Design review of a minibinder against a Mobiluncus DUF3168 domain-containing protein

The starting design is a 63-residue minibinder that lays its first strand alongside a strand of the target, a DUF3168 domain-containing protein from Mobiluncus, and rests a helix on the neighbouring surface. All structures and binding changes here are computed predictions, with nothing measured at the bench.

Target sequence: MFTLEPARETARNLNTIFTRTQTRAIATLDPTEVTPGVHANRVIALVTAPDYTFTGTSVFEAEWEIWLIAPGAQDIETAWETLETTLEVFRQTYQVTQVKSATYQPANGASFPALICSFETVHTTNQ

Starting design: QSHMQLARDKDGNLAAAFLNFTLGGVEYAIEYRFPDDNSEEAKREKRRTVIALALILAAIKSL

Folding the sequences together gives this model.
């Protein structure tokens, strides 16, 4: 049975490496944590639901687009440097195939610079 | 931590699989590169290989 476990595992993996490298970043599945996190001067790695592909076996593939969201709208160069540093740490765990620049804007809130990181994982259904 | 990842070339064909796991307290990072043959028969063999690698990783995790 597939669940939210792949997303939870992804967030745990990212938080492990962020802690190990002393990176000011937190991975979360909860979008309500983004604004408080960036206001505390942290990068937020927002782990969203992946796209799944099943072949009729006990194995499935997940395609991820994980947002790295940085504080700082007034000094864009510093925001990009922070995102690049966090991306390098992110890449220690995941084979990122594409990075797109983006702006994250919560409803009725300030926008934040972001990178969308794409990669693909494989899972079994009985994990 | 254990996970399996895939990389594809510019045409969307499987290029590599990456397996990370811990066994006997040792961390392993294995890269398996797929052959540069994208015939339909080769694609089916690559799919079977992905399934086999995923099941092997699942078995390792159960140790």
């Amino acid at each position: 049975m597939f669940t939210l476990e792949p997303a939870r595992e992804t967030a745990r993996n990212l938080n492990t490496i962020f802690t190990r490298t002393q990176t000011r970043a937190i991975a979360t599945l909860d979008p309500t944590e983004v604004t408080p996190g960036v206001h505390a001067n942290r990068v937020i790695a927002l782990v969203t639901a992946p796209d799944y592909t099943f072949t009729g076996t006990s194995v499935f593939e997940a395609e991820w687009e994980i947002w790295l969201i940085a504080p700082g709208a007034q000094d864009i160069e510093t925001a990009w440097e922070t995102l690049e540093t966090t991306l390098e740490v992110f890449r220690q765990t995941y084979q990122v195939t594409q990075v797109k620049s983006a702006t994250y804007q919560p409803a009725n809130g300030a926008s934040f610079p972001a990178l969308i990181c794409s990669f693909e994982t494989v899972h079994t259904t009985n994990q | 931590q254990s996970h399996m990842q895939l990389a594809r070339d510019k045409d969307g064909n499987l290029a590599a699989a990456f397996l990370n796991f811990t066994l006997g307290g040792v961390e392993y990072a294995i890269e398996y590169r797929f052959p540069d043959d994208n015939s339909e028969e080769a694609k089916r063999e690559k799919r079977r290989t992905v399934i086999a690698l995923a099941l092997i990783l699942a078995a390792i995790k159960s140790l």

The binder's Met4 and Leu6 pair backbone to backbone with the target's Val122 and Glu120. On the same binder strand, His3 and Gln5 reach the target's Thr93 to Gln95 stretch, and Arg8 meets the target's Glu61 and Glu120. The binder's helix covers target residues Thr55, Val59 and Val122, with Lys61 at its far end pairing with the target's Glu9. Each step modifies the best design so far, called the incumbent.

Step 1 is M4V/F18V. The binder's Met4 lies against the target's Val122, and its Phe18 against the target's Gln95. The pair is predicted to be harmful, and the starting design stays. The variant cannot be placed reliably on the target. The shorter valines may cover the surface less well, but neither can be blamed individually.

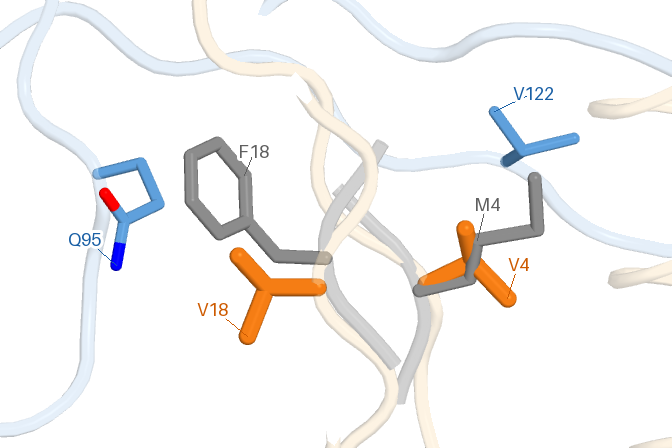
M4V/F18V is shown with the old side chains in gray, the new ones in orange, and the target's Gln95 and Val122 in blue. The close-ups each come from a single predicted structure, whose polar contacts are dashed; a bond that most other predictions lack is treated as absent in the text.

Step 2, R8N, replaces the binder arginine that forms salt bridges with the target's Glu61 and Glu120. This is predicted to be very harmful, leaving no trustworthy arrangement of the complex. Asparagine is short and neutral, so it probably can neither span these glutamates nor offset their charge.

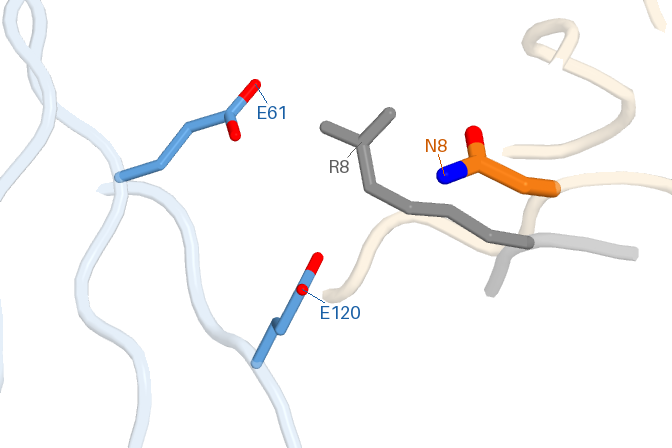
R8N is shown beside the target's Glu61 and Glu120.

Step 3 tries R8Y, putting an aromatic ring in place of the same partner of the target's Glu61 and Glu120. Tyrosine is predicted to be harmful, though less severely than asparagine, and the binder's placement is again uncertain. The failure of a large neutral residue as well as a small one suggests that positive charge matters here.

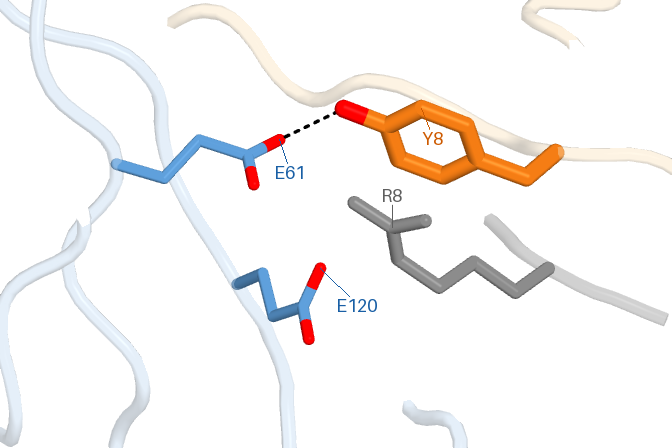
R8Y is shown with the target's Glu61 and Glu120.

In step 4, L6G/R47E, the binder gives up Leu6, which nestles among the target's Glu61, Glu120 and Val122, and Arg47, which touches the target's Thr55 and pairs with its Glu61. The combination is predicted to be very harmful, and no dependable bound structure emerges. Glycine removes packing and loosens a strand, while glutamate brings negative charge to an acidic patch; either or both could be responsible.

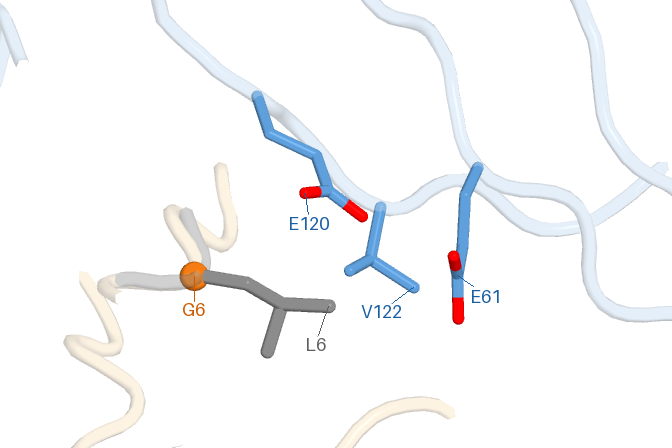
L6G is shown with the target's Glu61, Glu120 and Val122, the variant overlaid on the earlier design's pose.

Step 5 makes H3I in the binder's first strand, where histidine hydrogen-bonds to the backbone of the target's Thr93. The substitution is predicted to be very helpful, and the variant becomes the incumbent. Ile3 drops the hydrogen bond and sits against the target's Tyr94. A nonpolar side chain probably suits that aromatic neighbour better, and isoleucine's preference for strands may help too.

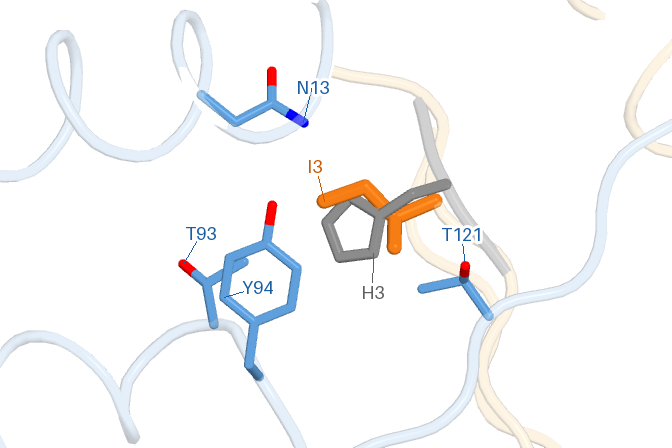
H3I is shown among the target's Asn13, Thr93, Tyr94 and Thr121.

Step 6 is A7L/K61R. The binder's Ala7 has no consistent target partner, while its Lys61 forms a salt bridge with the target's Glu9. Together the changes are predicted to be helpful, and both join H3I in the incumbent. Leu7 grazes the target's Thr97, and Arg61 keeps the salt bridge. The gain could come from a steadier strand or from arginine's broader charged group, but the step does not separate them.

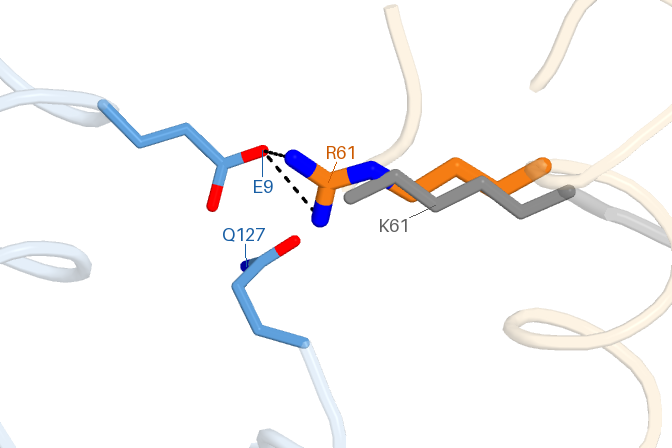
K61R is shown near the target's Glu9 and Gln127.

Step 7 combines Q5L/V50L. The binder's Gln5 hydrogen-bonds to the target backbone at Thr93 and Gln95 while leaning on Tyr94 and Gln95, and the binder's Val50 touches the target's Val122. Predicted to be very harmful, the pair is dropped. The leucines keep the same packing partners, but the hydrogen bonds from position 5 vanish. Unsatisfied backbone groups are a plausible cause, as is crowding by the larger Leu50.

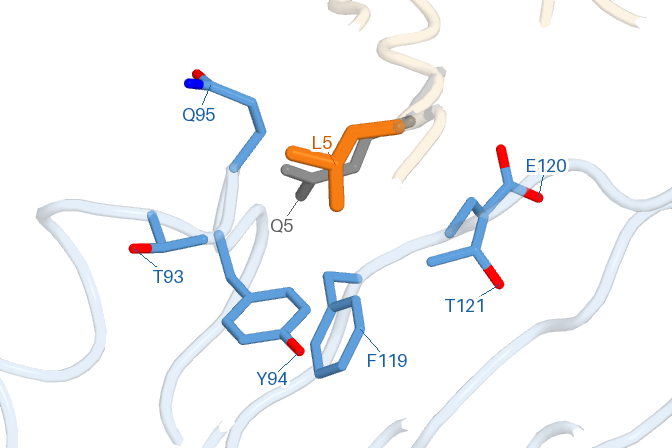
Q5L is shown with the target's Thr93 to Gln95 and Phe119 to Thr121.

Step 8, S2F/L55H, alters lightly engaged binder positions: Ser2 brushes the target's Glu9, and Leu55 skims the target's Ser58 and Thr124. The result is predicted to be helpful, so the incumbent takes on both. Phe2 remains at the fringe, whereas His55 hydrogen-bonds to Ser58 and settles against Thr124. A polar ring plausibly suits these hydroxyl-bearing residues, although Phe2 may also contribute.

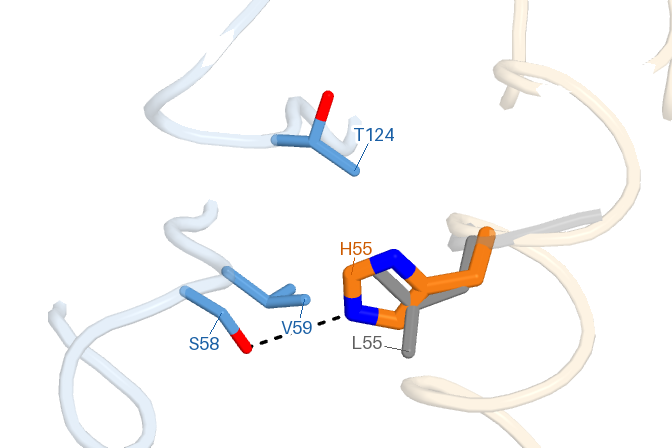
L55H is shown beside the target's Ser58, Val59 and Thr124.

Step 9 is M4L/R44E. The binder's Met4 meets the target's Val122 through both backbone and side chain, and its Arg44 has no lasting target contact. The change is predicted to be harmless but no improvement, so the incumbent stays. Leu4 reproduces methionine's contacts, which may explain the tolerance. The bond from binder His55 to target Ser58 disappears without evident cost.

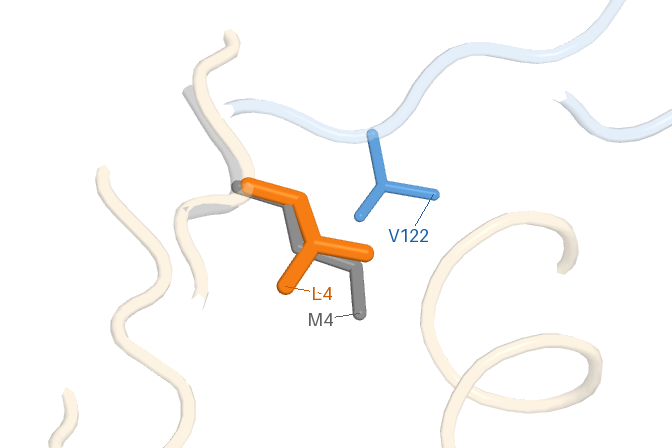
M4L is shown against the target's Val122.

Step 10, M4L/F18T, changes the binder residues resting on the target's Val122 and Gln95. This pairing is predicted to be harmful. Those contacts survive, and the binder's Leu7 now also meets Gln95, so the contacts do not explain the decline. Since Leu4 is tolerated in step 9, losing the aromatic ring is a reasonable suspect, though F18T is not tested alone.

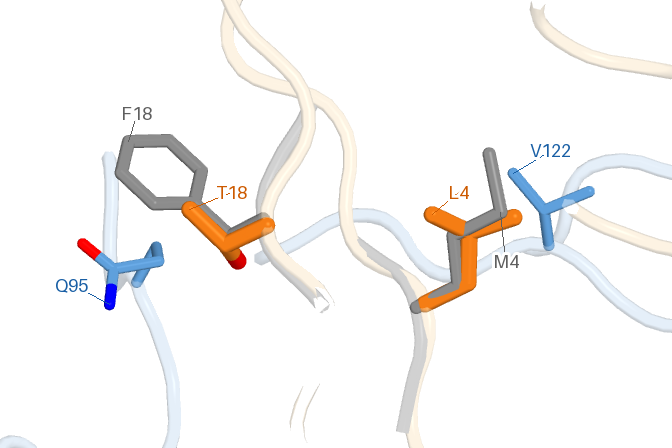
M4L/F18T is shown with the target's Gln95 and Val122.

Step 11 makes K10E/Y32V in a binder loop and the third strand, where neither old residue steadily touches the target. The substitutions are predicted to be harmless, with no gain to carry forward. The new side chains also stay out of the interface, presumably the reason so little changes.

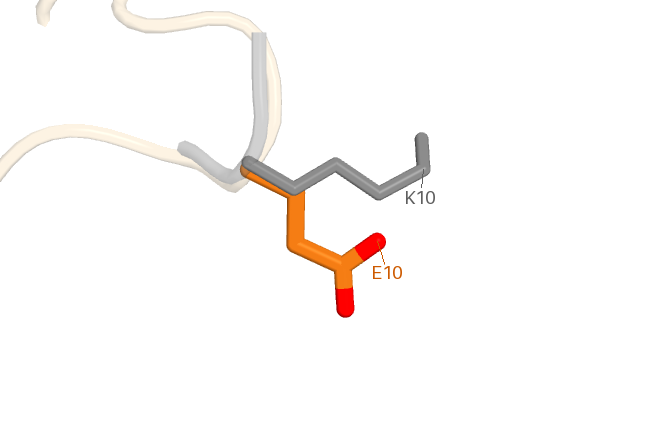
K10E is shown with no target residue near enough to draw.

Step 12 is M4L/A16S, involving the binder methionine on the target's Val122 and a second-strand alanine with no regular target contact. The variant is predicted to be harmful. Leu4 holds on to Val122 and Ser16 finds no partner, while the binder's Ile51 loses touch with the target's Thr55. A polar serine might unsettle the binder's own packing, but its effect is not isolated.

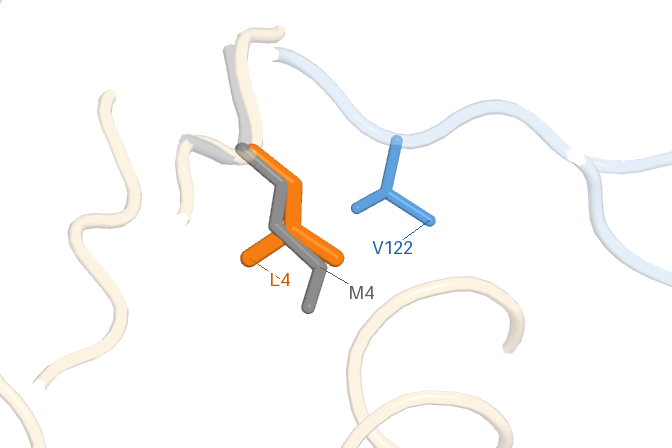
M4L is shown next to the target's Val122.

In step 13, Q1P replaces the binder's first residue, which lies against the target's Asn13 and hydrogen-bonds to its backbone. Proline is predicted to be harmless, and the incumbent is unchanged. Pro1 keeps the packing without the hydrogen bond, and the binder's Ile51 and Ala54 slip off the target's Thr55 and Val59, respectively. These particular contacts appear to allow some play.

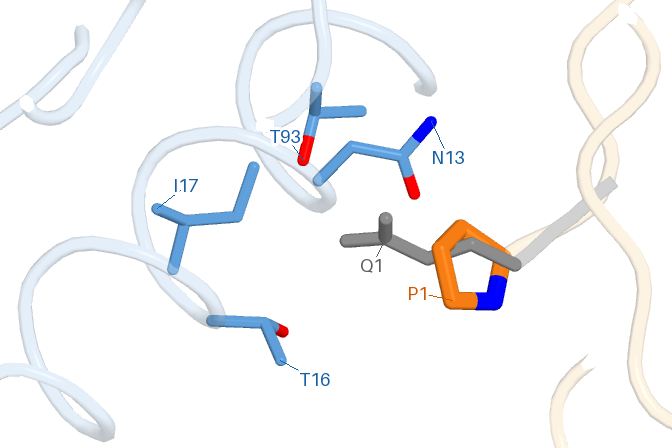
Q1P is shown among the target's Asn13, Thr16, Ile17 and Thr93.

Step 14 tests R44E alone, at a binder helix position with no stable target partner. It is predicted to be harmless and is not kept. Glu44 makes no steady contact either, and a salt bridge that the incumbent forms between its Glu27 and the target's Arg20 lapses without apparent penalty. The result supports reading M4L in step 9 as roughly neutral too.

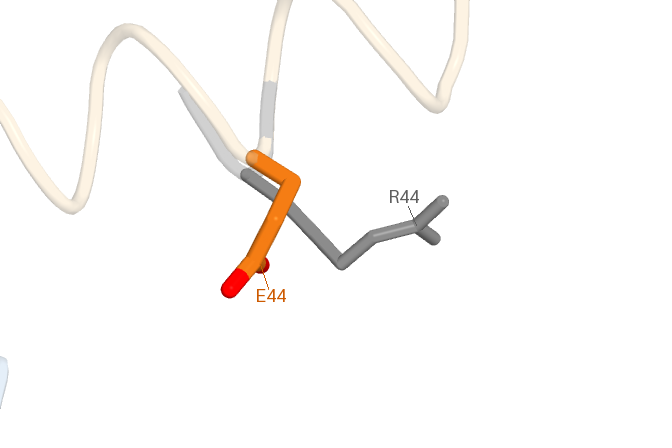
R44E is shown with no target residue within drawing range.

Step 15, M4R/R61E, changes the binder's methionine on target Val122 and its arginine paired with target Glu9. The effect is predicted to be very harmful. Arg4 keeps the Val122 contacts, pairs with Glu9 and hydrogen-bonds to the target's His123, but the binder's new Glu61 puts a like charge beside Glu9. Links from binder Gln5 to target Thr93 and from binder Glu27 to target Arg20 also break. Repulsion is a likely contributor, though Arg4 may be disruptive despite its added contacts.

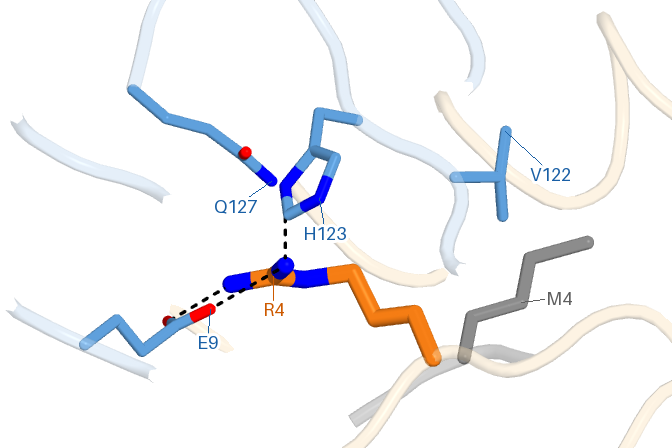
M4R is shown with the target's Glu9, Val122, His123 and Gln127.

Step 16 is E27W/A58M. The binder's Glu27 pairs with the target's Arg20, and its Ala58 only just reaches the target's Thr124. These larger residues are predicted to be harmful together. Met58 rests more fully on Thr124, but Trp27 finds no steady partner, and the binder's Ile51 leaves the target's Thr55. Each lost contact is dispensable in step 13 or 14, so the cost may lie in their combined loss or in the added bulk.

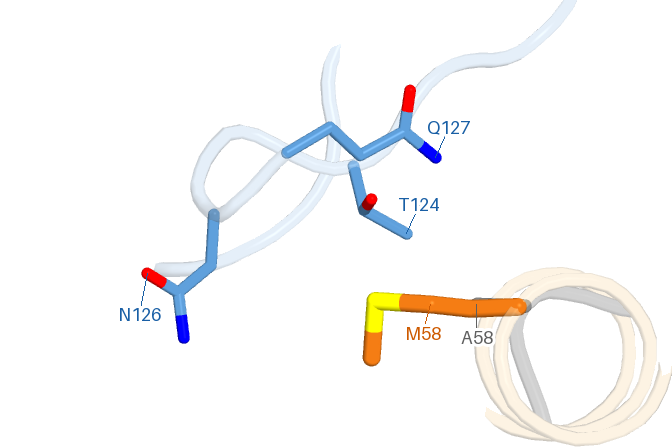
A58M is shown near the target's Thr124, Asn126 and Gln127.

Step 17 makes M4I alone, where the binder's methionine pairs with and covers the target's Val122. Isoleucine is predicted to be harmful. It makes the same contacts, so these offer no explanation. Branching close to the backbone may fit poorly here, which would agree with the tolerance of leucine in step 9 and the decline of the valine-containing variant in step 1.

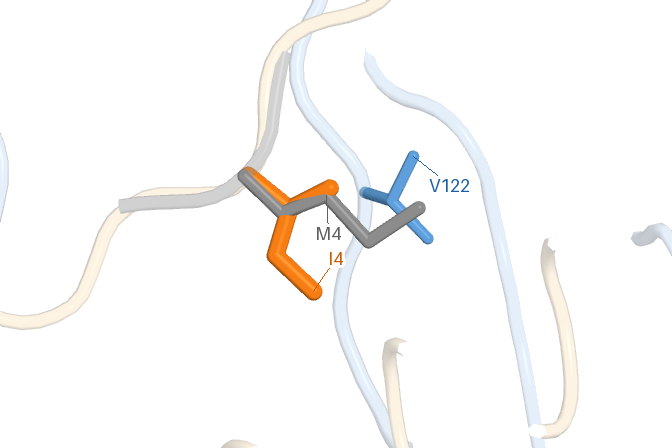
M4I is shown against the target's Val122.

Step 18, I51R/A54E, changes the binder helix where Ile51 covers the target's Thr55 and Val59, and Ala54 also meets Val59. The pair is predicted to be very harmful, and the complex cannot be modelled with confidence. Larger, charged side chains are probably costly to bury against this uncharged patch, though their separate effects are unknown.

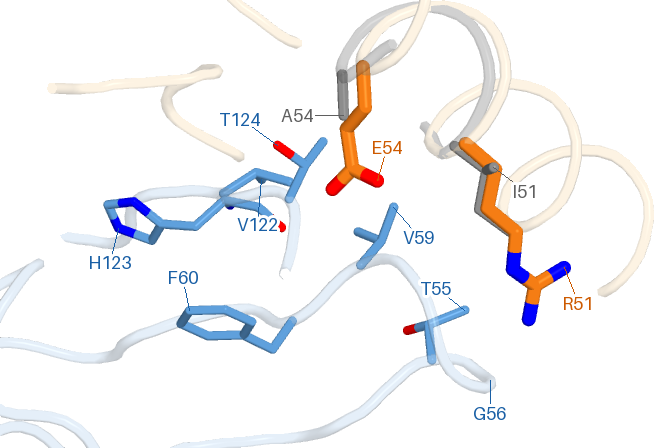
I51R/A54E is shown overlaid on the earlier design's pose, with target residues including Thr55, Val59, Val122 and Thr124.

Step 19 is E31V, at a position in the binder's third strand with no persistent target contact. The prediction is that it is harmless, and the incumbent stands. Valine does not engage the target either, which probably accounts for the unchanged result.

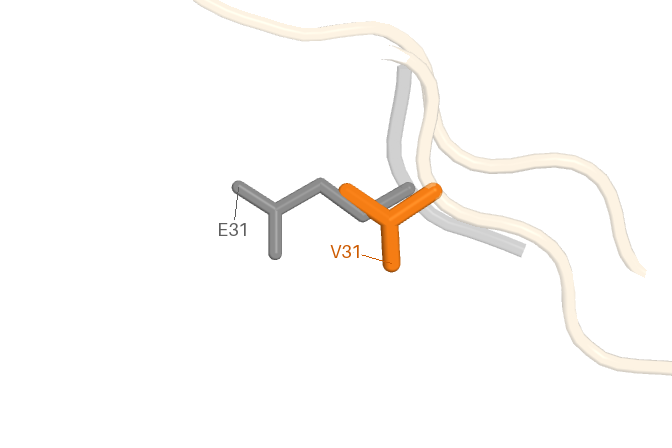
E31V is shown with no target residue close enough to include.

The best design overall is the incumbent from step 8, carrying S2F/H3I/A7L/L55H/K61R. It is predicted to bind far better than the starting design, and its interface is modelled with confidence.

Final design: QFIMQLLRDKDGNLAAAFLNFTLGGVEYAIEYRFPDDNSEEAKREKRRTVIALAHILAAIRSL

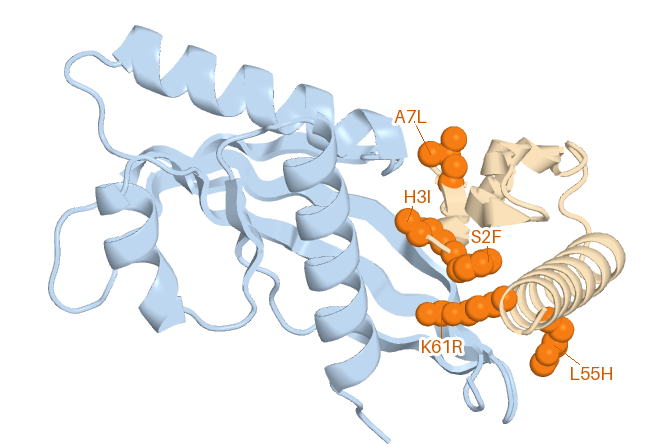
The whole final complex is shown with the target in pale blue, the binder in pale orange, and side chains that differ from the start as orange spheres.

The predictions favor a binder whose first strand pairs with the target backbone at Glu120 and Val122. Isoleucine at binder position 3, against the target's Tyr94, gives the clearest single gain. Position 4 suits methionine and apparently tolerates leucine, while position 8 favors arginine facing the target's Glu61 and Glu120. The binder's hydrogen-bonding Gln5, nonpolar Leu6 and aromatic Phe18 also look worth keeping, although the evidence for them comes from paired substitutions.

On the binder's helix, the favored pattern is nonpolar Val50, Ile51 and Ala54 over the target's Val122, Thr55 and Val59, histidine at 55 beside the target's Ser58 and Thr124, and a positive residue at 61 for the target's Glu9. Binder positions 1, 10, 31, 32 and 44 accept the changes tried. The predictions argue against neutral replacements for Arg8 and isoleucine at position 4. With less certainty about individual causes, they also disfavor leucine at 5, glycine at 6, charged residues over the target's Val59, and acidic residues facing the target's Glu9 or Glu61.